# Editing a nanobody against ribonuclease VapC

The target is an archaeal ribonuclease VapC: MIIIDTDILIEIFDKKSEKGAEALKRVLESGEDISITAINLHEILYGLQKYAKPVMEVLRLPVLSYTKRDASLSAKIELEAESRGLPIRRTDAMIASIAINNGASLYTLDIKHFKPLEALGLKLFP

The starting nanobody, numbered sequentially along its chain: EVQLVESGGGLVQAGGSLRLSCAASGFNFIILEADWYRQAPGKQRVVVASILVWIGIEYSNSVKGRFTISRDNAKNTVYLQMNSLKPEDTAVYYCAAYILGPTGRISKYWGQGTQVTVSS

The predicted pose of the binder on its target:
Amino acid sequence: MIIIDTDILIEIFDKKSEKGAEALKRVLESGEDISITAINLHEILYGLQKYAKPVMEVLRLPVLSYTKRDASLSAKIELEAESRGLPIRRTDAMIASIAINNGASLYTLDIKHFKPLEALGLKLFP
Amino acid sequence: EVQLVESGGGLVQAGGSLRLSCAASGFNFIILEADWYRQAPGKQRVVVASILVWIGIEYSNSVKGRFTISRDNAKNTVYLQMNSLKPEDTAVYYCAAYILGPTGRISKYWGQGTQVTVSS
């Protein structure tokens, strides 16, 4: 299972860019199922609605909840990243925890911020 | 479950035109990619046109400039406009689509095909 991060969702559903088409094609070629997290859903809906853009396709995407188990792991990830001096947003830790707890790979353009979390159990989709 | 139904096939004279339709029906789905394939008698099924969700359009060399793929997202329908038809375009035409379902599963669906016959 691949979790699609917000920056890729923007390329696919907001910008409808060549980069977004390329990312979607790589996902199709993988043969894997896809999901997003509730955190990703919040971020993409905010961006679309702020500019009065359609949301219907995004609302059909499968969504993983942010659970108690995810919150427990997310707090540990955030504290560990801080102790290593890594610049991580709380939302990045939340997304990473959901990916780890669901055995999913994260597909993101933000390699710099997520790559260090591989040491904490995150898998990145190549 | 999604169902694909092709229509618009038939008999046409060389130089003529046909428009094929592929209507997708079902509950809570997204068409990620749609393809038109054709299978001539005694030949393998080959792709002739593809459209990704917005603008990723590709054609085989044999139909480029003569065929146009498009989609109407409001109707969940994919079209193949076939112009300047030749006898070698005679085939069964199939719609295929990669569809994202509500569980996150991407599945490939096939229509039953529509016959196109081009007479000289």

All structures and effects on binding described here are computed predictions, not laboratory measurements.

## CDR1 and the target helix

The first trial is E33->K in the binder's CDR1, where glutamate only grazes L28 on a target helix. The modelled interface improves, and this design becomes the template for further edits. K33 rests against target L28, and binder I55 gains contact with target S17. Lysine's longer hydrocarbon stem probably offers the leucine more nonpolar surface.

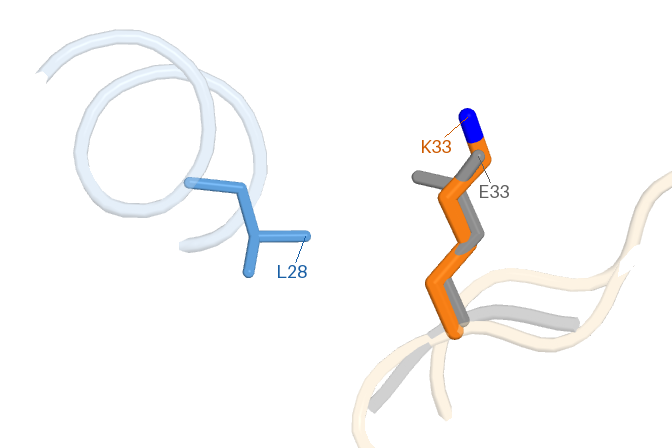
E33->K beside target L28, with the old side chain gray, the new one orange and target residues blue. These views use one predicted model apiece and draw its polar contacts as dashes; the text counts only contacts that most of the models share.

## Contacts across CDR2 and CDR3

I55->V shortens a CDR2 side chain lying against target S17, E18 and A21. The edit is predicted to be harmless but no help, so the template stays. Valine meets target K16 instead, perhaps an even trade.

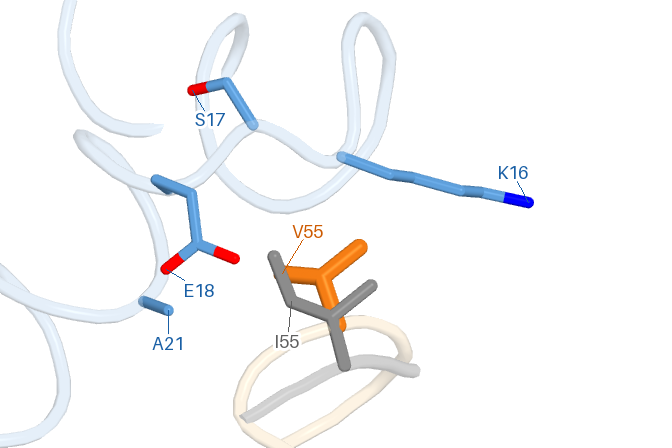
I55->V with target K16, S17, E18 and A21.

W54->Q replaces a tryptophan that contacts target F13, K16 and E57. The ranking hardly moves, and the template is retained. Glutamine only skims K16, and binder V53 leaves target L24. However, binder I55 reaches K16, and binder E58 forms a salt bridge with target K25, which may compensate.

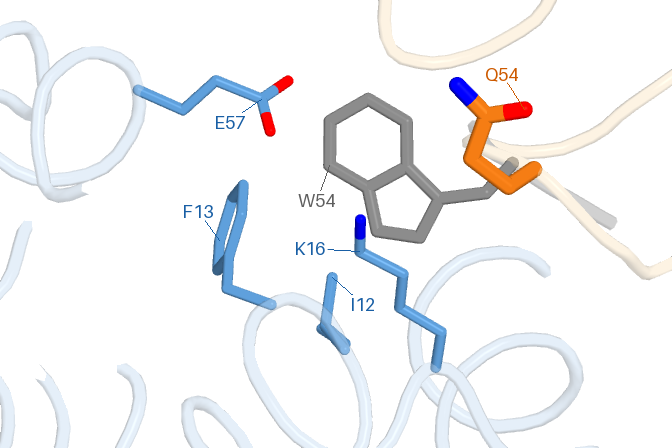
W54->Q with target I12, F13, K16 and E57.

In CDR3, R105->K + I106->V changes an arginine that brushes target D33 and an isoleucine resting on target L28. The predicted effect is neutral, and neither edit is kept. Lysine stays at the edge of D33, while valine shifts to target I34. Preserving charge and hydrophobic character plausibly explains the tolerance.

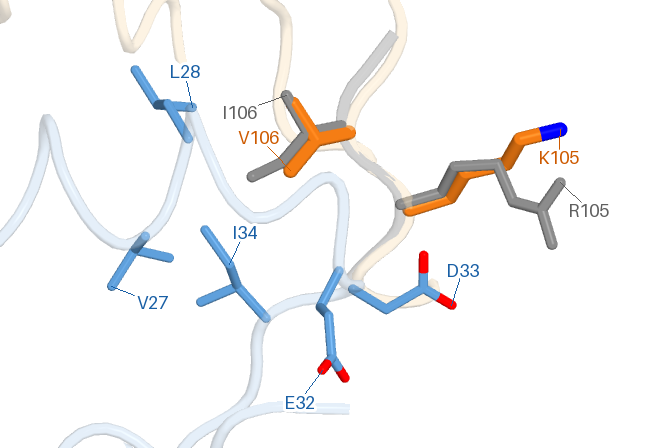
R105->K + I106->V with target L28, D33 and I34.

I55->T + I106->M replaces two isoleucines, the first against target S17, E18 and A21, the second against target L28. The modelled interface deteriorates sharply. Threonine makes only glancing contacts. Methionine spans target L28 and I34, while binder L100 loses I34. Looser CDR2 packing or competition within CDR3 could outweigh the salt bridge that binder E58 gains with target K25.

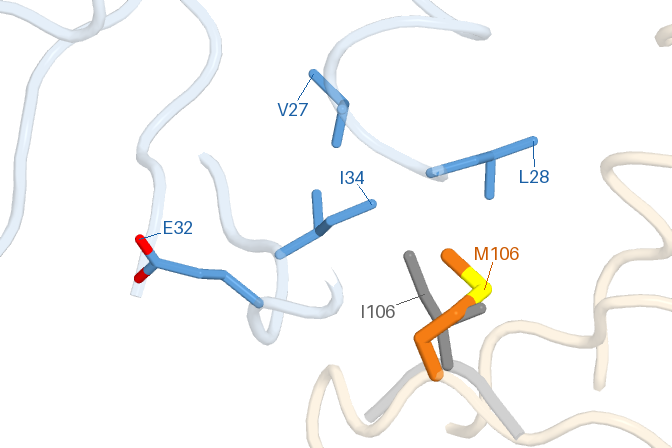
I106->M with target V27, L28, E32 and I34.

W54->S + R105->L removes the ring against target F13, K16 and E57, along with the positive charge near target D33. This design ranks lower. Serine retains only K16, and leucine grazes D33. Binder V53 trades target L24 for F13, binder I55 trades target A21 for K16, and binder E58 pairs with target K25. Either the rearranged CDR2 or the missing charge might be responsible.

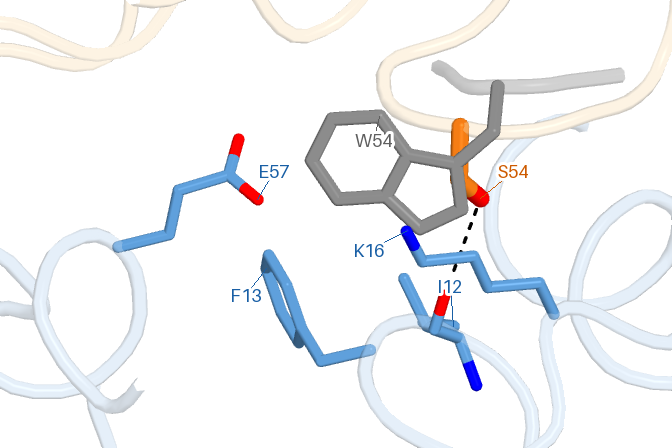
W54->S with target I12, F13, K16 and E57.

W54->S + L100->F combines the same tryptophan replacement with enlargement of a leucine seated on target I34 and P62. The predicted effect is strongly negative. The binder cannot be placed reliably, so there are no contacts to explain the result. Phenylalanine may fit poorly, but it is not tested alone.

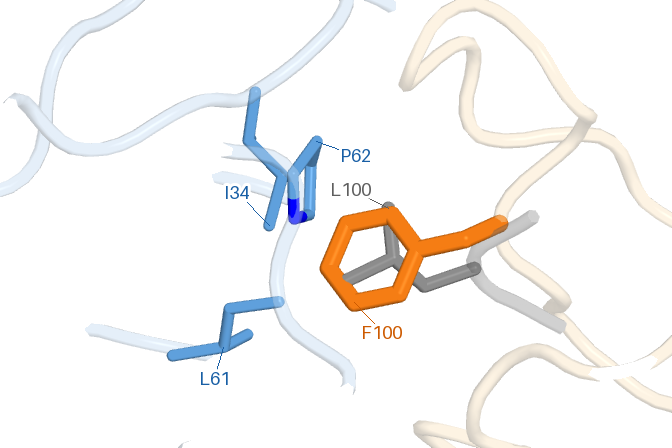
L100->F with target I34, L61 and P62.

W54->D + G104->R swaps that tryptophan for an acid and adds a side chain where glycine makes a backbone hydrogen bond with target I34. The design ranks level with the template and is not adopted. Arginine keeps the bond and lies along target I34, S35 and P62. Aspartate forms a salt bridge with target K16 but sits near target E57, which binder R71 and N73 now engage. Repulsion between the acids may offset the gains.

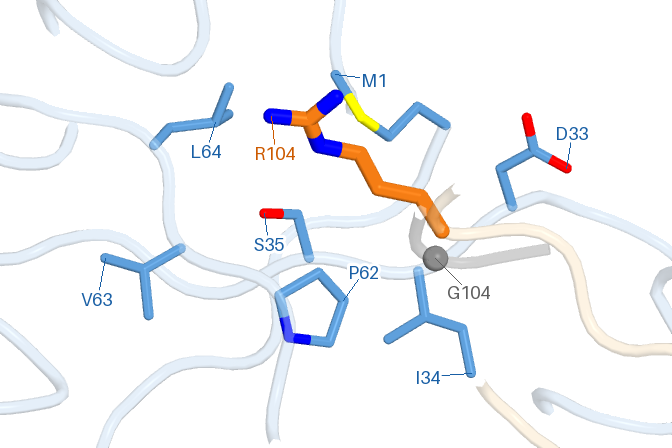
G104->R with target I34, S35, P62 and their neighbors.

I55->V + G104->P trims the isoleucine on target S17, E18 and A21 and constrains the backbone bonded to target I34. Together, the edits are predicted to be harmful. Valine contacts target K16 and A21, while proline keeps the bond and adds target M1, D33 and P62. Binder L52 loses target K25. Since I55->V alone is neutral, proline's rigidity is the likelier problem, at least in this combination.

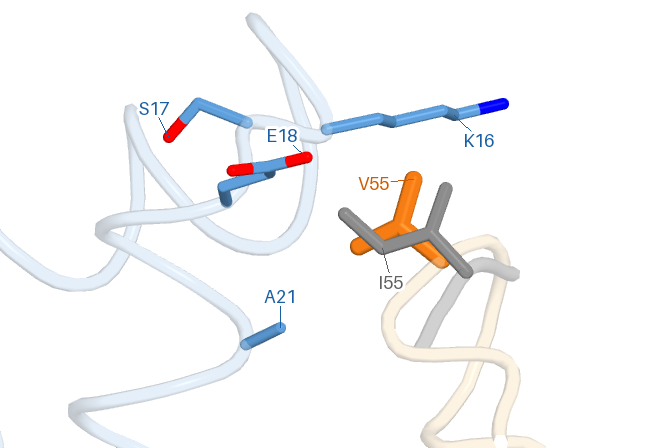
I55->V with target K16, S17, E18 and A21.

## CDR2 along target residues 16 to 25

W54->E + I55->V changes neighbors that together cover target F13, K16, S17, E18, A21 and E57. The pair ranks higher, and both edits enter the template. Glutamate forms a salt bridge with K16, and valine holds S17 and E18. Binder V53 moves from target L24 to A21, and binder N73 meets target E57. Valine alone brings no gain, which points to glutamate or the pairing. Its extra length may position the charge better than aspartate does.

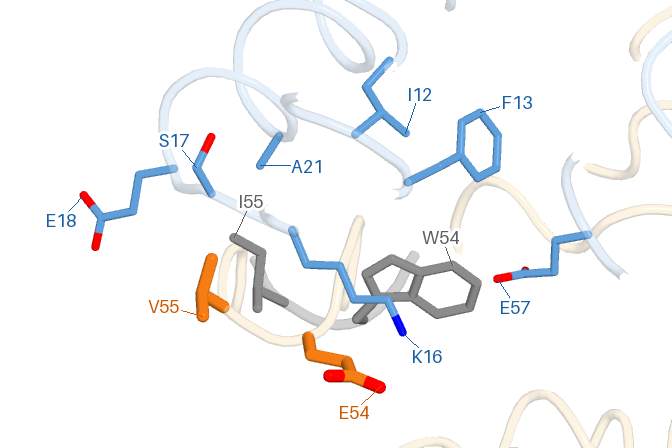
W54->E + I55->V with target F13, K16, S17, E18, A21 and E57.

L52->V + V53->G shrinks a leucine touching target A21, L24 and K25 and a valine touching target K16 and A21. The predicted effect is positive, and both edits carry forward. V52 keeps L24 and K25, while G53 just brushes L24. Binder E58 gains its salt bridge with K25.

Several interactions disappear: binder L32 leaves target L24, binder N73 loses a hydrogen bond to target E57, and binder E54 loses its salt bridge and ends up near E57. The contacts alone do not explain the gain, though a slimmer, more flexible loop may settle better against the helix.

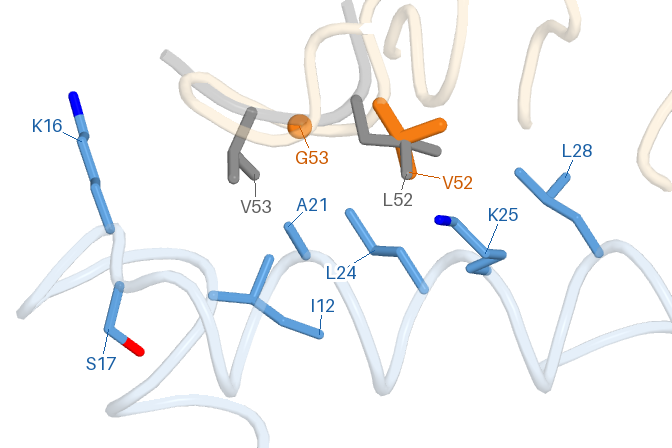
L52->V + V53->G with target K16, A21, L24 and K25.

## CDR2 and the other loops

V55->K + G104->L alters the valine on target S17 and E18 and the glycine bonded to target I34. The design ranks far lower than the template. Lysine keeps both contacts, but leucine leans on target P62 and loses the backbone bond. That loss is a plausible cause, though lysine may contribute. A new backbone hydrogen bond from binder F29 to target R60 and contact between binder I106 and target I34 do not rescue it.

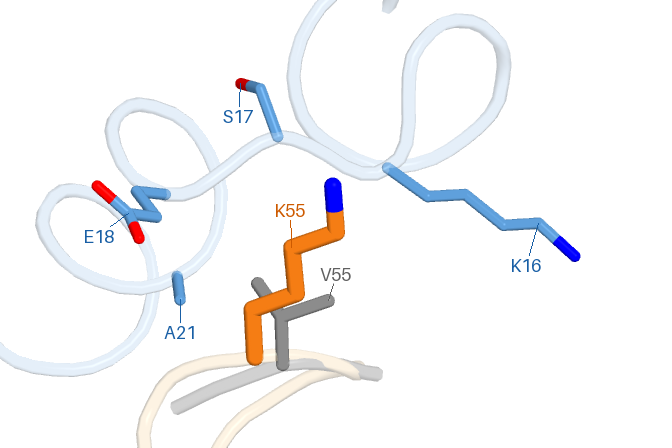
V55->K with target K16, S17, E18 and A21.

K33->R + V52->T exchanges the lysine against target L28 and the valine against target L24 and K25. The modelled interface is essentially unchanged, and the template stands. Both replacements keep the same partners, probably because arginine also has a long stem and threonine shares valine's branched shape.

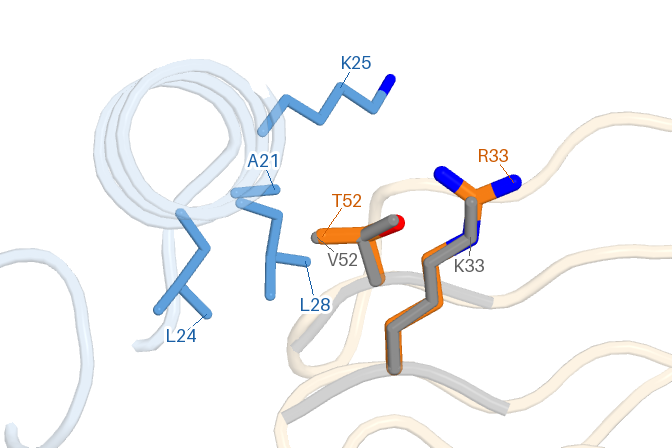
K33->R + V52->T with target A21, L24, K25 and L28.

F29->Y + G56->F edits two positions in light contact with target R60 and A21, respectively. The predicted effect is negative. Tyrosine still only grazes R60, while phenylalanine covers target A21 and K25. Binder E54 regains its salt bridge with target K16, but binder E58 loses its own with K25. The added ring may get in the way of that pairing.

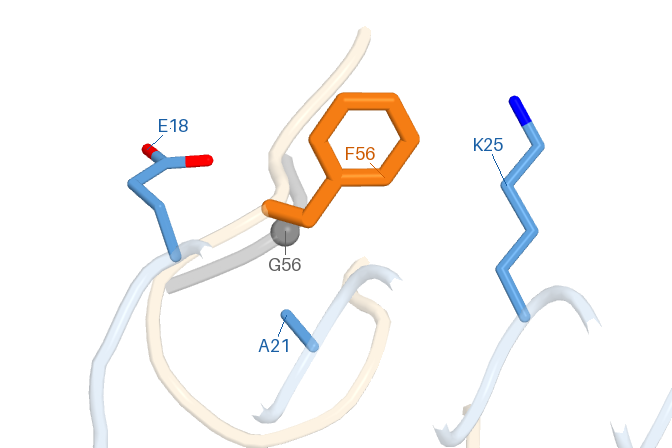
G56->F with target E18, A21 and K25.

V52->P + R105->T replaces the valine on target L24 and K25 and the arginine bordering target D33. Here the modelled interface deteriorates greatly. Proline scarcely reaches L24, and threonine remains at the fringe of D33. Binder L32 slips from target L28 to L24, and again binder E54 recovers its salt bridge as E58 loses one. Proline may distort CDR2, although the lost charge at position 105 could also matter.

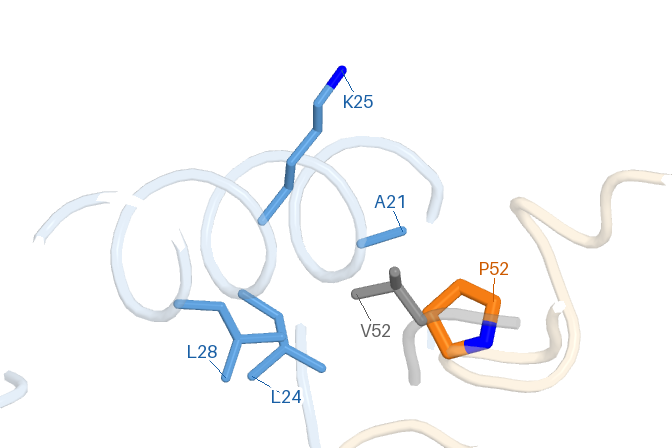
V52->P with target A21, L24, K25 and L28.

## The whole interface

The best design carries E33->K + L52->V + V53->G + W54->E + I55->V. It ranks far higher than the start, with a confidently predicted interface.

Its sequence: EVQLVESGGGLVQAGGSLRLSCAASGFNFIILKADWYRQAPGKQRVVVASIVGEVGIEYSNSVKGRFTISRDNAKNTVYLQMNSLKPEDTAVYYCAAYILGPTGRISKYWGQGTQVTVSS

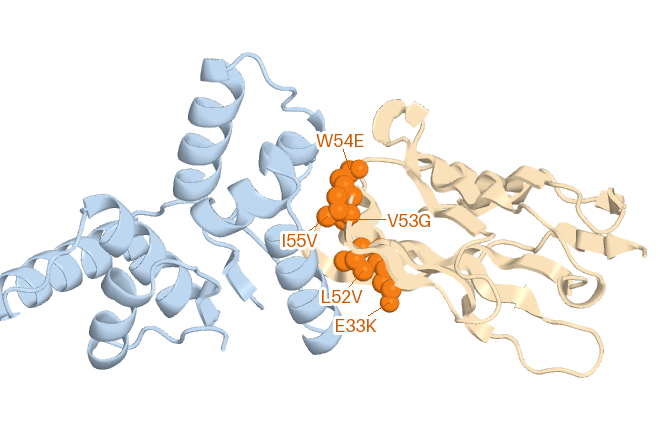
The final complex, with the target pale blue, the binder pale orange and side chains that differ from the start as orange spheres.

The predictions favor nonpolar surface around target L28, supplied by binder L32, Y98, I106 and the stem of lysine or arginine at 33. Binder I30 covers target E57, R60 and L61, while binder L100 covers target I34 and P62. Binder position 104 contributes a backbone hydrogen bond to I34, for which glycine suffices.

In CDR2, they favor a compact, branched residue at 52 against target L24 and K25, together with glycine at 53. Glutamate at 54 and valine at 55 suit the stretch from target K16 to E18. Binder E58 pairs with target K25, but salt bridges alone are a poor guide, since they also appear in lower-ranked designs.

The predictions argue against proline at binder positions 52 or 104, leucine at 104, phenylalanine at 56 or 100, serine at 54, threonine or lysine at 55, methionine at 106 and an uncharged residue at 105. Each of these warnings comes from paired edits, so individual blame remains uncertain.